Q: The target is a DUF429 domain-containing protein from Candidatus Altarchaeota.

Target sequence: MKVVGIDLAGNPKNDTGFCSMEVKDDKKHVSTQILHSDSEIIDKLKEIKPELIAIDAPLTYKGVNRKCDNDLQKYGALPVTLRGMEVLAKRGTKLADELKRMNFKFIEVFSTATAKILGFHDKKETVMQKNLIKSGIEGDVGRRFLTKDELDAIFAAMTAYLYVSNSTETIGDDNESIIIPKV

Starting minibinder: MSKRRPPSKQRPPDDDPAAGVDDSPEGRARRAAFVAEPFNPIDVPFTPGADDEAQLLDYFRRNPQ

Backbone model:
């Protein structure tokens, strides 16, 4: 089984975290990298052919606040109408439309909420990385210091894994929703 | 941490990493048990209270490539 997590930046000049997770014989192996353009992201997805893609970004934008963001405010979700969030939501919506045309399966996730719900979250990135190693996740997470963007991509990939394992909740409404681990 | 949040003043006033989470001993135990169940925890040479960066660096050196 292969899943992908993406920590999407609003501006392509900024770093996008990308995580491929392979699950075999109950072992989870992650490969992480930094990408920038939508073309780089799509090219990697075509190589991997993941069963599911989890994207840590709004994948809908209608110029009004979303119920799913309001429902997750306690985890720090912000409305898509805020200036920095609007840029991200527009990029996320465009990427989602492209993935849909290519018959990729994808979900919207919130990496900070996943990290908090599962008990991995810490202010220090090194503590979060130690928590991920202790959970038995193998690969790049155990071989080098990861950036914040790469760690968030791992939490997105973990949410995709939990979704295919029927261990998630859907927050929001029929049109705009965020997938989180069962609390 | 997540890029879904723009940097700075647009964040809710509650920046607590545990916001919205049951932080009682029972809540912490439930989260720890859930992490163990889906992810197959392993023994690691991490000592509480020690330097996190140094421990990670030692771990990487013991597990190259």

All structures and binding effects here are model predictions, so experiments might show something different.

How does the first candidate, with binder substitutions A19E and I42L, fare?

A: Both positions lie in loops. A19 only grazes target K74, Y75 and K116, while I42 rests on target G136 and shares a backbone hydrogen bond with K134. The pair is predicted to impair binding, so the starting design remains the current lead. No reliable bound structure emerges, and the cost cannot be assigned to either the added charge or the reshaped hydrophobic side chain.

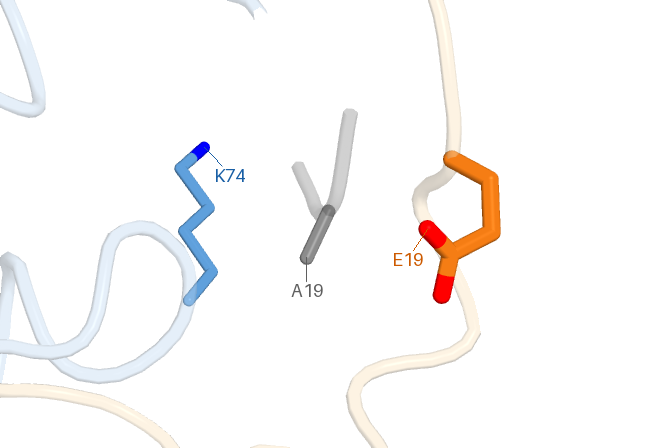
A19E near target K74, overlaid on the earlier pose, with the old side chain gray, the new one orange and the target blue. The close-ups each come from a single predicted structure, whose polar contacts are dashed; the text goes by what most predictions agree on, which may be fewer bonds.

Q: What about Y59R, in the binder's second helix?

A: The tyrosine lies against target I133 and G142. With arginine, the modelled interaction gets much weaker, and the binder's placement becomes uncertain. This nonpolar patch probably suits a broad aromatic ring better than a flexible chain ending in a charge.

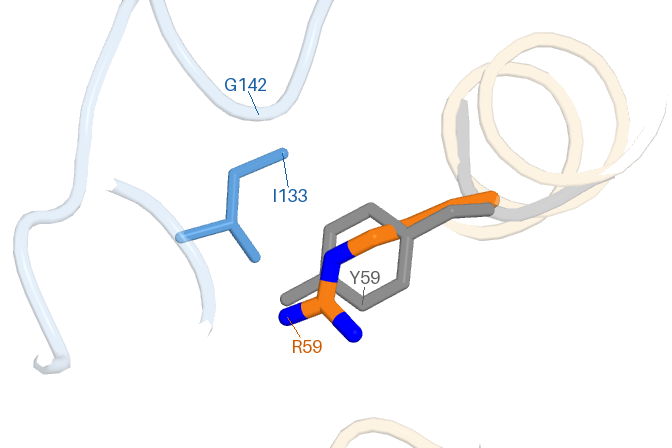
Y59R beside target I133 and G142.

Q: What does I42R do on its own?

A: It replaces the loop isoleucine that contacts target K134 and G136, and it is predicted to be deleterious. The arginine finds no lasting partner. The binder's first helix also trades contacts, losing some with target I117, L118 and F120 and gaining others with K28 and V183. Isoleucine may help position the loop for its backbone hydrogen bond, which would explain how a side-chain change can cost a backbone interaction.

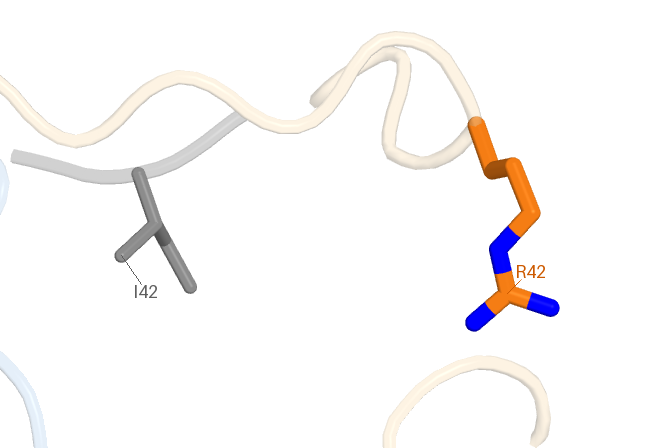
I42R, with the old binder laid onto the new pose and no target residue near enough to draw.

Q: And Q55K, in the second helix?

A: Q55 only brushes target K130. The substitution is predicted to diminish binding sharply, leaving no trustworthy pose. Two neighboring lysines could repel each other, but the glutamine's marginal contact does not explain a loss this large.

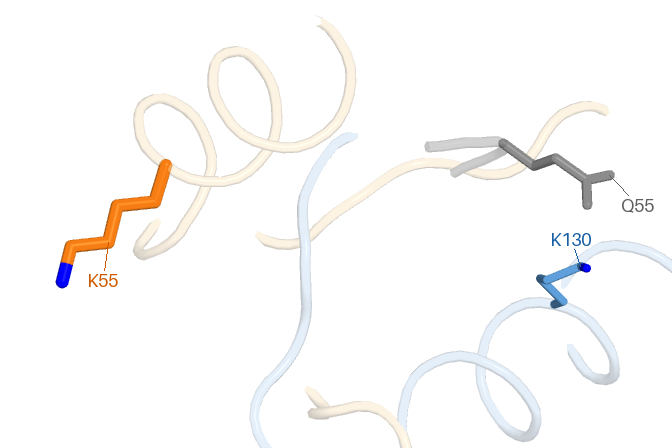
Q55K near target K130, superimposed on the earlier pose.

Q: What happens when S2K is combined with F60W?

A: S2, in the binder's N-terminal loop, hydrogen-bonds to target D56 and, through its backbone, to T112 and D152. F60, in the second helix, covers the target stretch from G142 to F145. Together the substitutions are predicted to be strongly deleterious, and the complex cannot be modelled with confidence. Both enlarge a side chain already in contact, so crowding is plausible at either site.

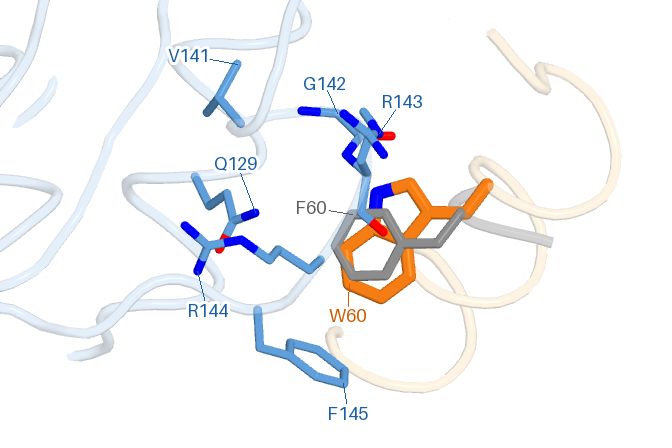
F60W with target Q129 and V141 through F145.

Q: How about F60L alone?

A: This removes the aromatic ring from that same target stretch, G142 to F145. It is predicted to be neutral, and the starting design stays the current lead. Leucine reaches the same four residues, while a few contacts come and go elsewhere. The site appears to accept a suitably shaped hydrophobic group without requiring a ring.

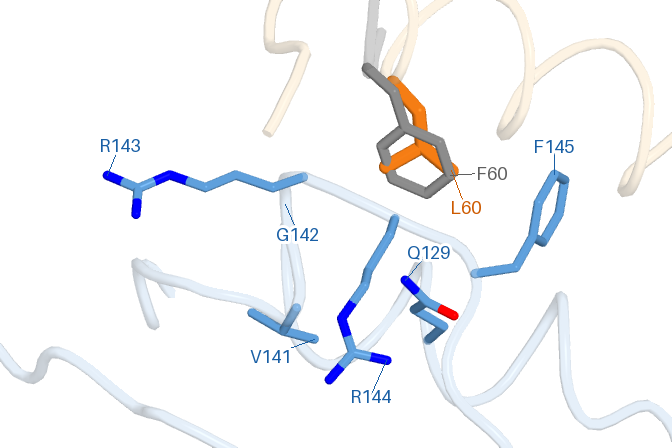
F60L among target Q129 and V141 through F145.

Q: What comes of R31M with V44G?

A: R31, in the binder's first helix, leans on target I117 and G119, and the loop residue V44 meets target K134. The modelled interaction gets weaker, with no dependable structure to inspect. Methionine removes a charge, and glycine removes a side chain while loosening the backbone. Either could be responsible.

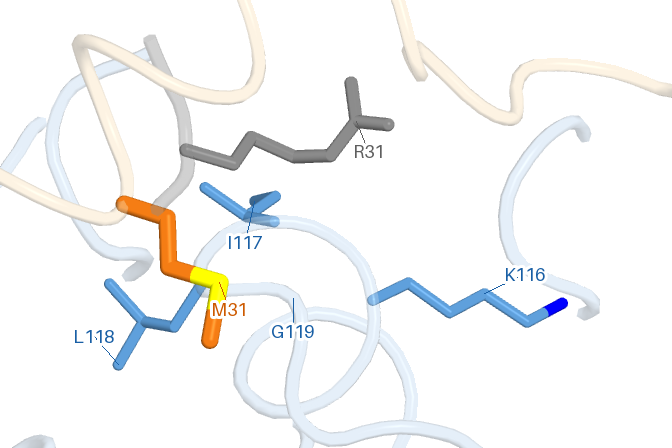
R31M placed on the earlier pose, beside target K116 through G119.

Q: What is the prediction for Y59W?

A: Here the tyrosine against target I133 and G142 becomes tryptophan. This is predicted to improve binding, and the candidate becomes the current lead, so Y59W is carried forward. W59 keeps both partners, and its larger ring system probably covers the patch more fully, consistent with the poor result for arginine. Elsewhere, binder F34 gains target S167 and K182, binder K3 loses target L8, and binder R11 comes near the like-charged target K148.

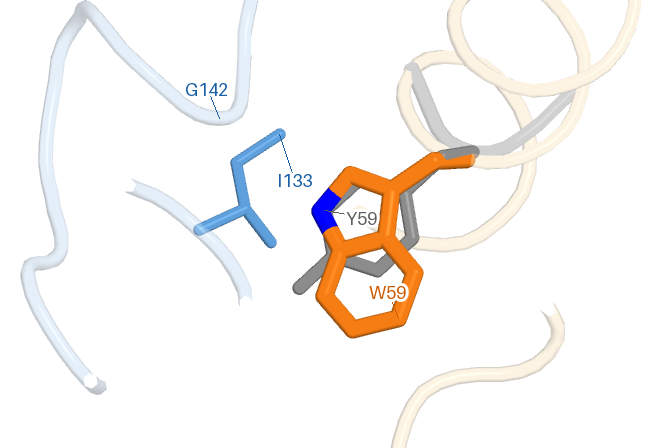
Y59W beside target I133 and G142.

Q: On that background, what do K3N and F39Q do?

A: Both are loop positions. K3 forms salt bridges with target D7 and D149, plus hydrogen bonds to the backbone of D7 and D15. F39 nestles among target K28, I137, M158 and L162. The pair is predicted to impair binding severely, and no convincing pose remains. Asparagine is shorter than lysine and uncharged, while glutamine brings a polar amide to a largely hydrophobic site. Both look costly, though their effects cannot be separated.

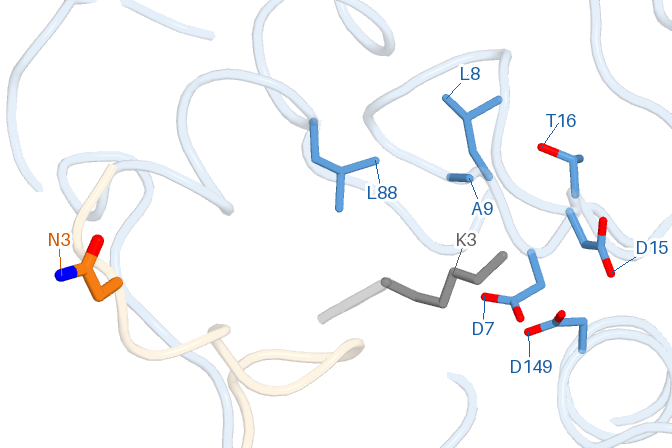
K3N overlaid on the earlier pose, with target D7, L8, A9, D15, T16, L88 and D149.

Q: How does Q55E compare with the current lead?

A: The glutamine still makes only glancing contact with target K130. Glutamate is predicted to diminish binding, so this candidate is set aside. E55 does form a salt bridge with that lysine, which leaves the loss unexplained by the contacts. In general, an exposed ion pair need not repay the cost of drawing its charges away from water.

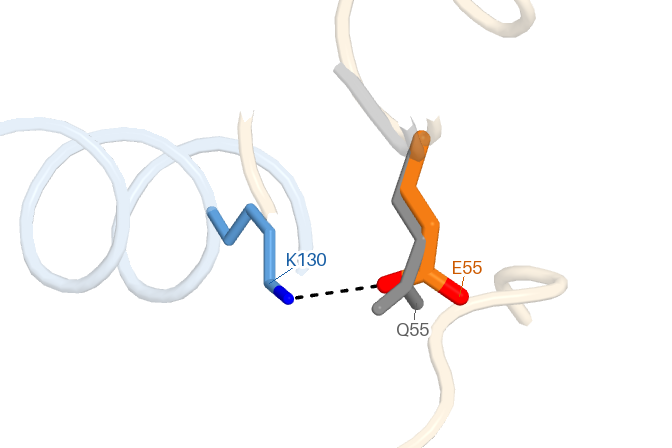
Q55E next to target K130.

Q: What about R11K together with F60V?

A: The loop residue R11 sits near the positive charge of target K148, and F60 lies across target G142 to F145. The modelled interaction gets far weaker, and the binding arrangement is unresolved. Lysine preserves the charge, whereas valine is shorter than the tolerated leucine and less comfortable in a helix. That makes F60V the likelier cause, but this candidate does not isolate it.

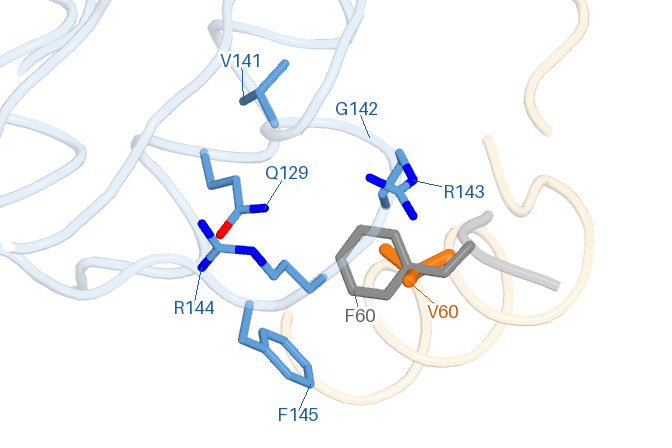
F60V with target Q129 and V141 through F145.

Q: And R4F with E53L?

A: R4, in the binder's N-terminal loop, makes salt bridges with target D56, D69 and E108 and hydrogen-bonds to the backbone of A57 and V109. E53, in the second helix, touches target F145. This combination is predicted to be highly deleterious, with no credible placement for the binder. Phenylalanine can supply neither the charge nor the side-chain hydrogen bonds for that acidic pocket, which is a likely reason, although E53L may contribute.

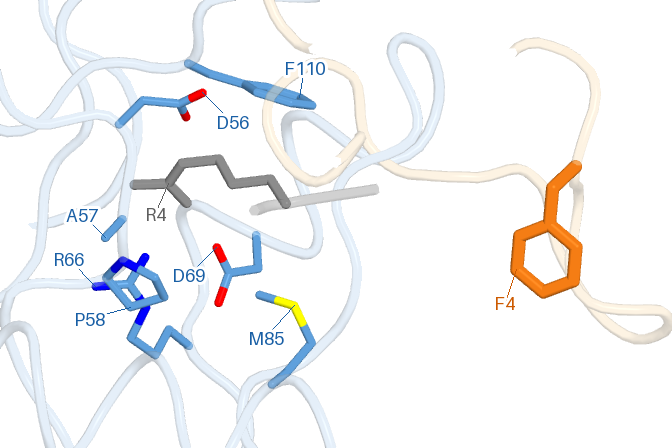
R4F set onto the earlier pose, amid target D56, A57, P58, R66, D69, M85 and F110.

Q: What does Q55L do?

A: It replaces the glutamine at the edge of target K130 with a nonpolar residue. The substitution is predicted to impair binding greatly, and the pose is too uncertain to interpret. Positive, negative and hydrophobic replacements have each fared worse as single substitutions, a sensitivity that the glutamine's faint contact does not account for.

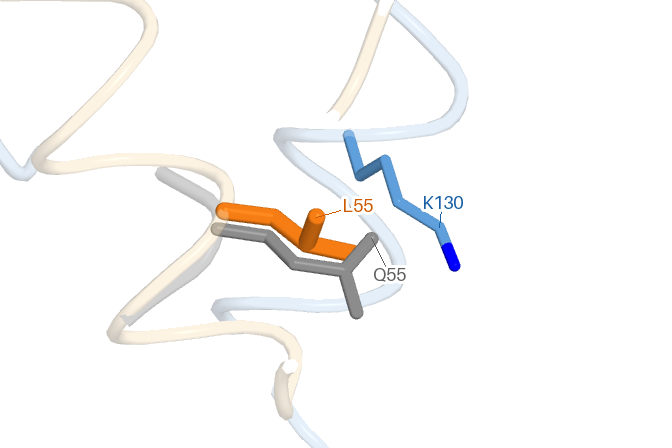
Q55L next to target K130.

Q: How does the candidate with D16N and F60M turn out?

A: In the current lead, the loop residue D16 just skims target K116, while F60 occupies the target's G142 to F145 patch. The pair is predicted to be neutral and is not kept. N16 remains peripheral, and M60 retains the phenylalanine's partners. Like leucine, methionine seems long and hydrophobic enough to stand in for the ring, though the two substitutions could be offsetting each other.

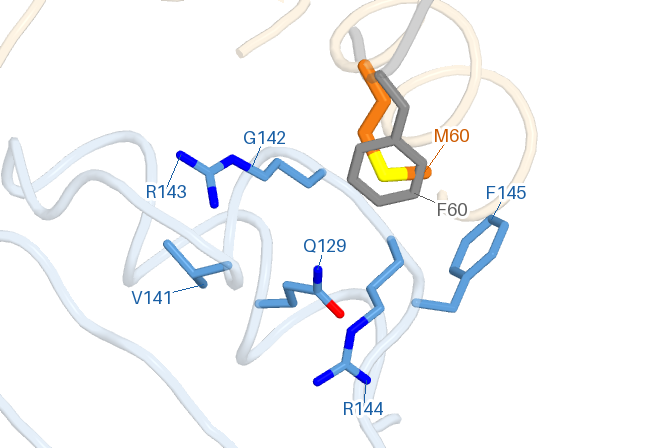
F60M among target Q129 and V141 through F145.

Q: What follows from R31K and E53K?

A: R31 now rests against target I117 and L118, and E53 against target F145. With both lysines, the modelled interaction gets weaker. K31 touches target G119 instead, and K53 keeps target F145 while adding T126. The binder's N-terminus gains contacts, but its P17 and G20 lose theirs with target H121 and Y75, respectively. Lost packing around the first helix may matter, as may the charge reversal in the second.

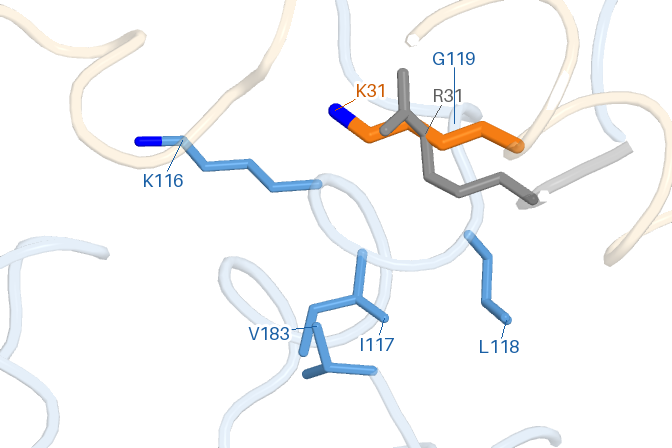
R31K with target K116 through G119 and V183.

Q: What about R11L by itself?

A: R11 is the loop arginine close to target K148. Replacing it is predicted to leave binding about the same, so the current lead stands. The like-charge pairing disappears, but leucine makes no consistent contact with the target. Any repulsion there was probably mild.

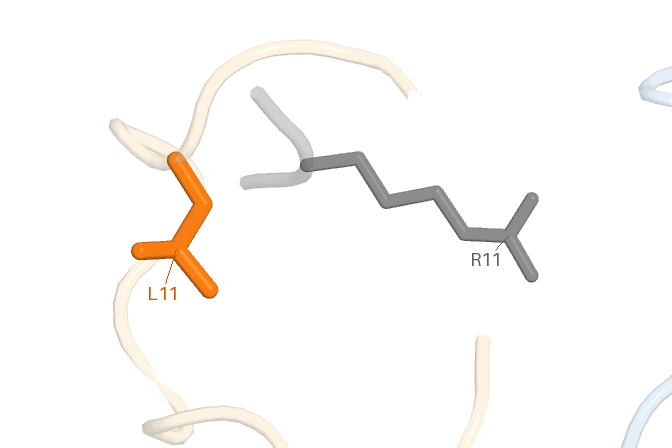
R11L, with the old binder superimposed on the new pose and no target residue close enough to show.

Q: What happens with P38V and Q55E together?

A: P38, at the end of the binder's first helix, touches target L162 and forms a backbone hydrogen bond with K28. Q55 lightly contacts target K130. The pair is predicted to boost binding, and both substitutions enter the current lead. V38 keeps the proline's contacts and adds target Y161, while E55 forms a salt bridge with target K130. Binder M1 and S2 also regain hydrogen bonds, though a few other contacts are lost. Since Q55E alone was unfavorable, valine probably drives the gain, perhaps through better hydrophobic packing. P38V is never examined alone, however, and the two may depend on each other.

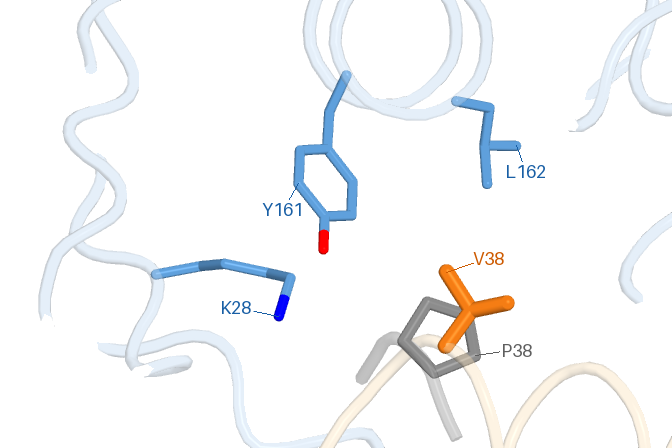
P38V beside target K28, Y161 and L162.

Q: Which design is best overall?

A: It is the one carrying P38V, Q55E and Y59W, whose modelled interaction is much stronger than the starting design's and whose interface is confidently predicted.

Final sequence: MSKRRPPSKQRPPDDDPAAGVDDSPEGRARRAAFVAEVFNPIDVPFTPGADDEAELLDWFRRNPQ

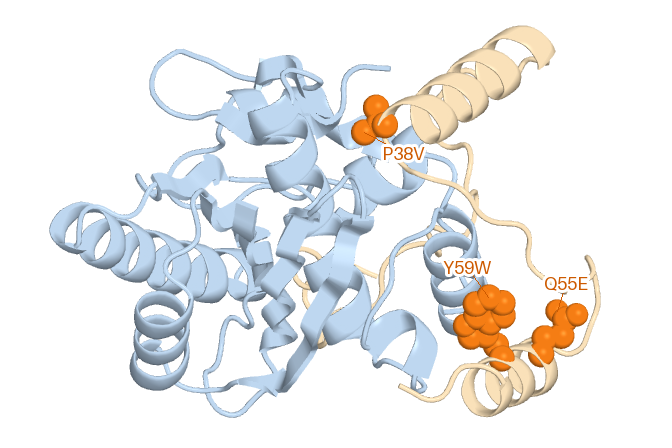
The whole final complex, with the target pale blue, the binder pale orange and side chains that differ from the start as orange spheres.

Q: So what does this target want from a binder?

A: The predictions favor positive side chains at binder positions 3 and 4, with lysine reaching target D7 and D149 and arginine reaching target D56, D69 and E108, next to a small hydrogen-bonding serine at 2. In the binder's middle, they favor valine at 38 and phenylalanine at 39 against target Y161 and L162, with arginine retained at 31. These preferences rest on contacts and paired substitutions, so each is tentative.

Single substitutions give firmer guidance. Binder position 59 does best with a large aromatic residue over target I133 and G142, and position 42 prefers isoleucine to arginine. Position 60 accepts phenylalanine or leucine, and apparently methionine, against target G142 to F145.

The predictions argue against arginine at binder positions 42 and 59, against removing the charges at 3 and 4, and, less certainly, against a polar residue at 39 or valine or tryptophan at 60. Position 55 calls for care despite its slight contact: lysine and leucine are strongly disfavored, and glutamate appears in an improved design only alongside valine at 38.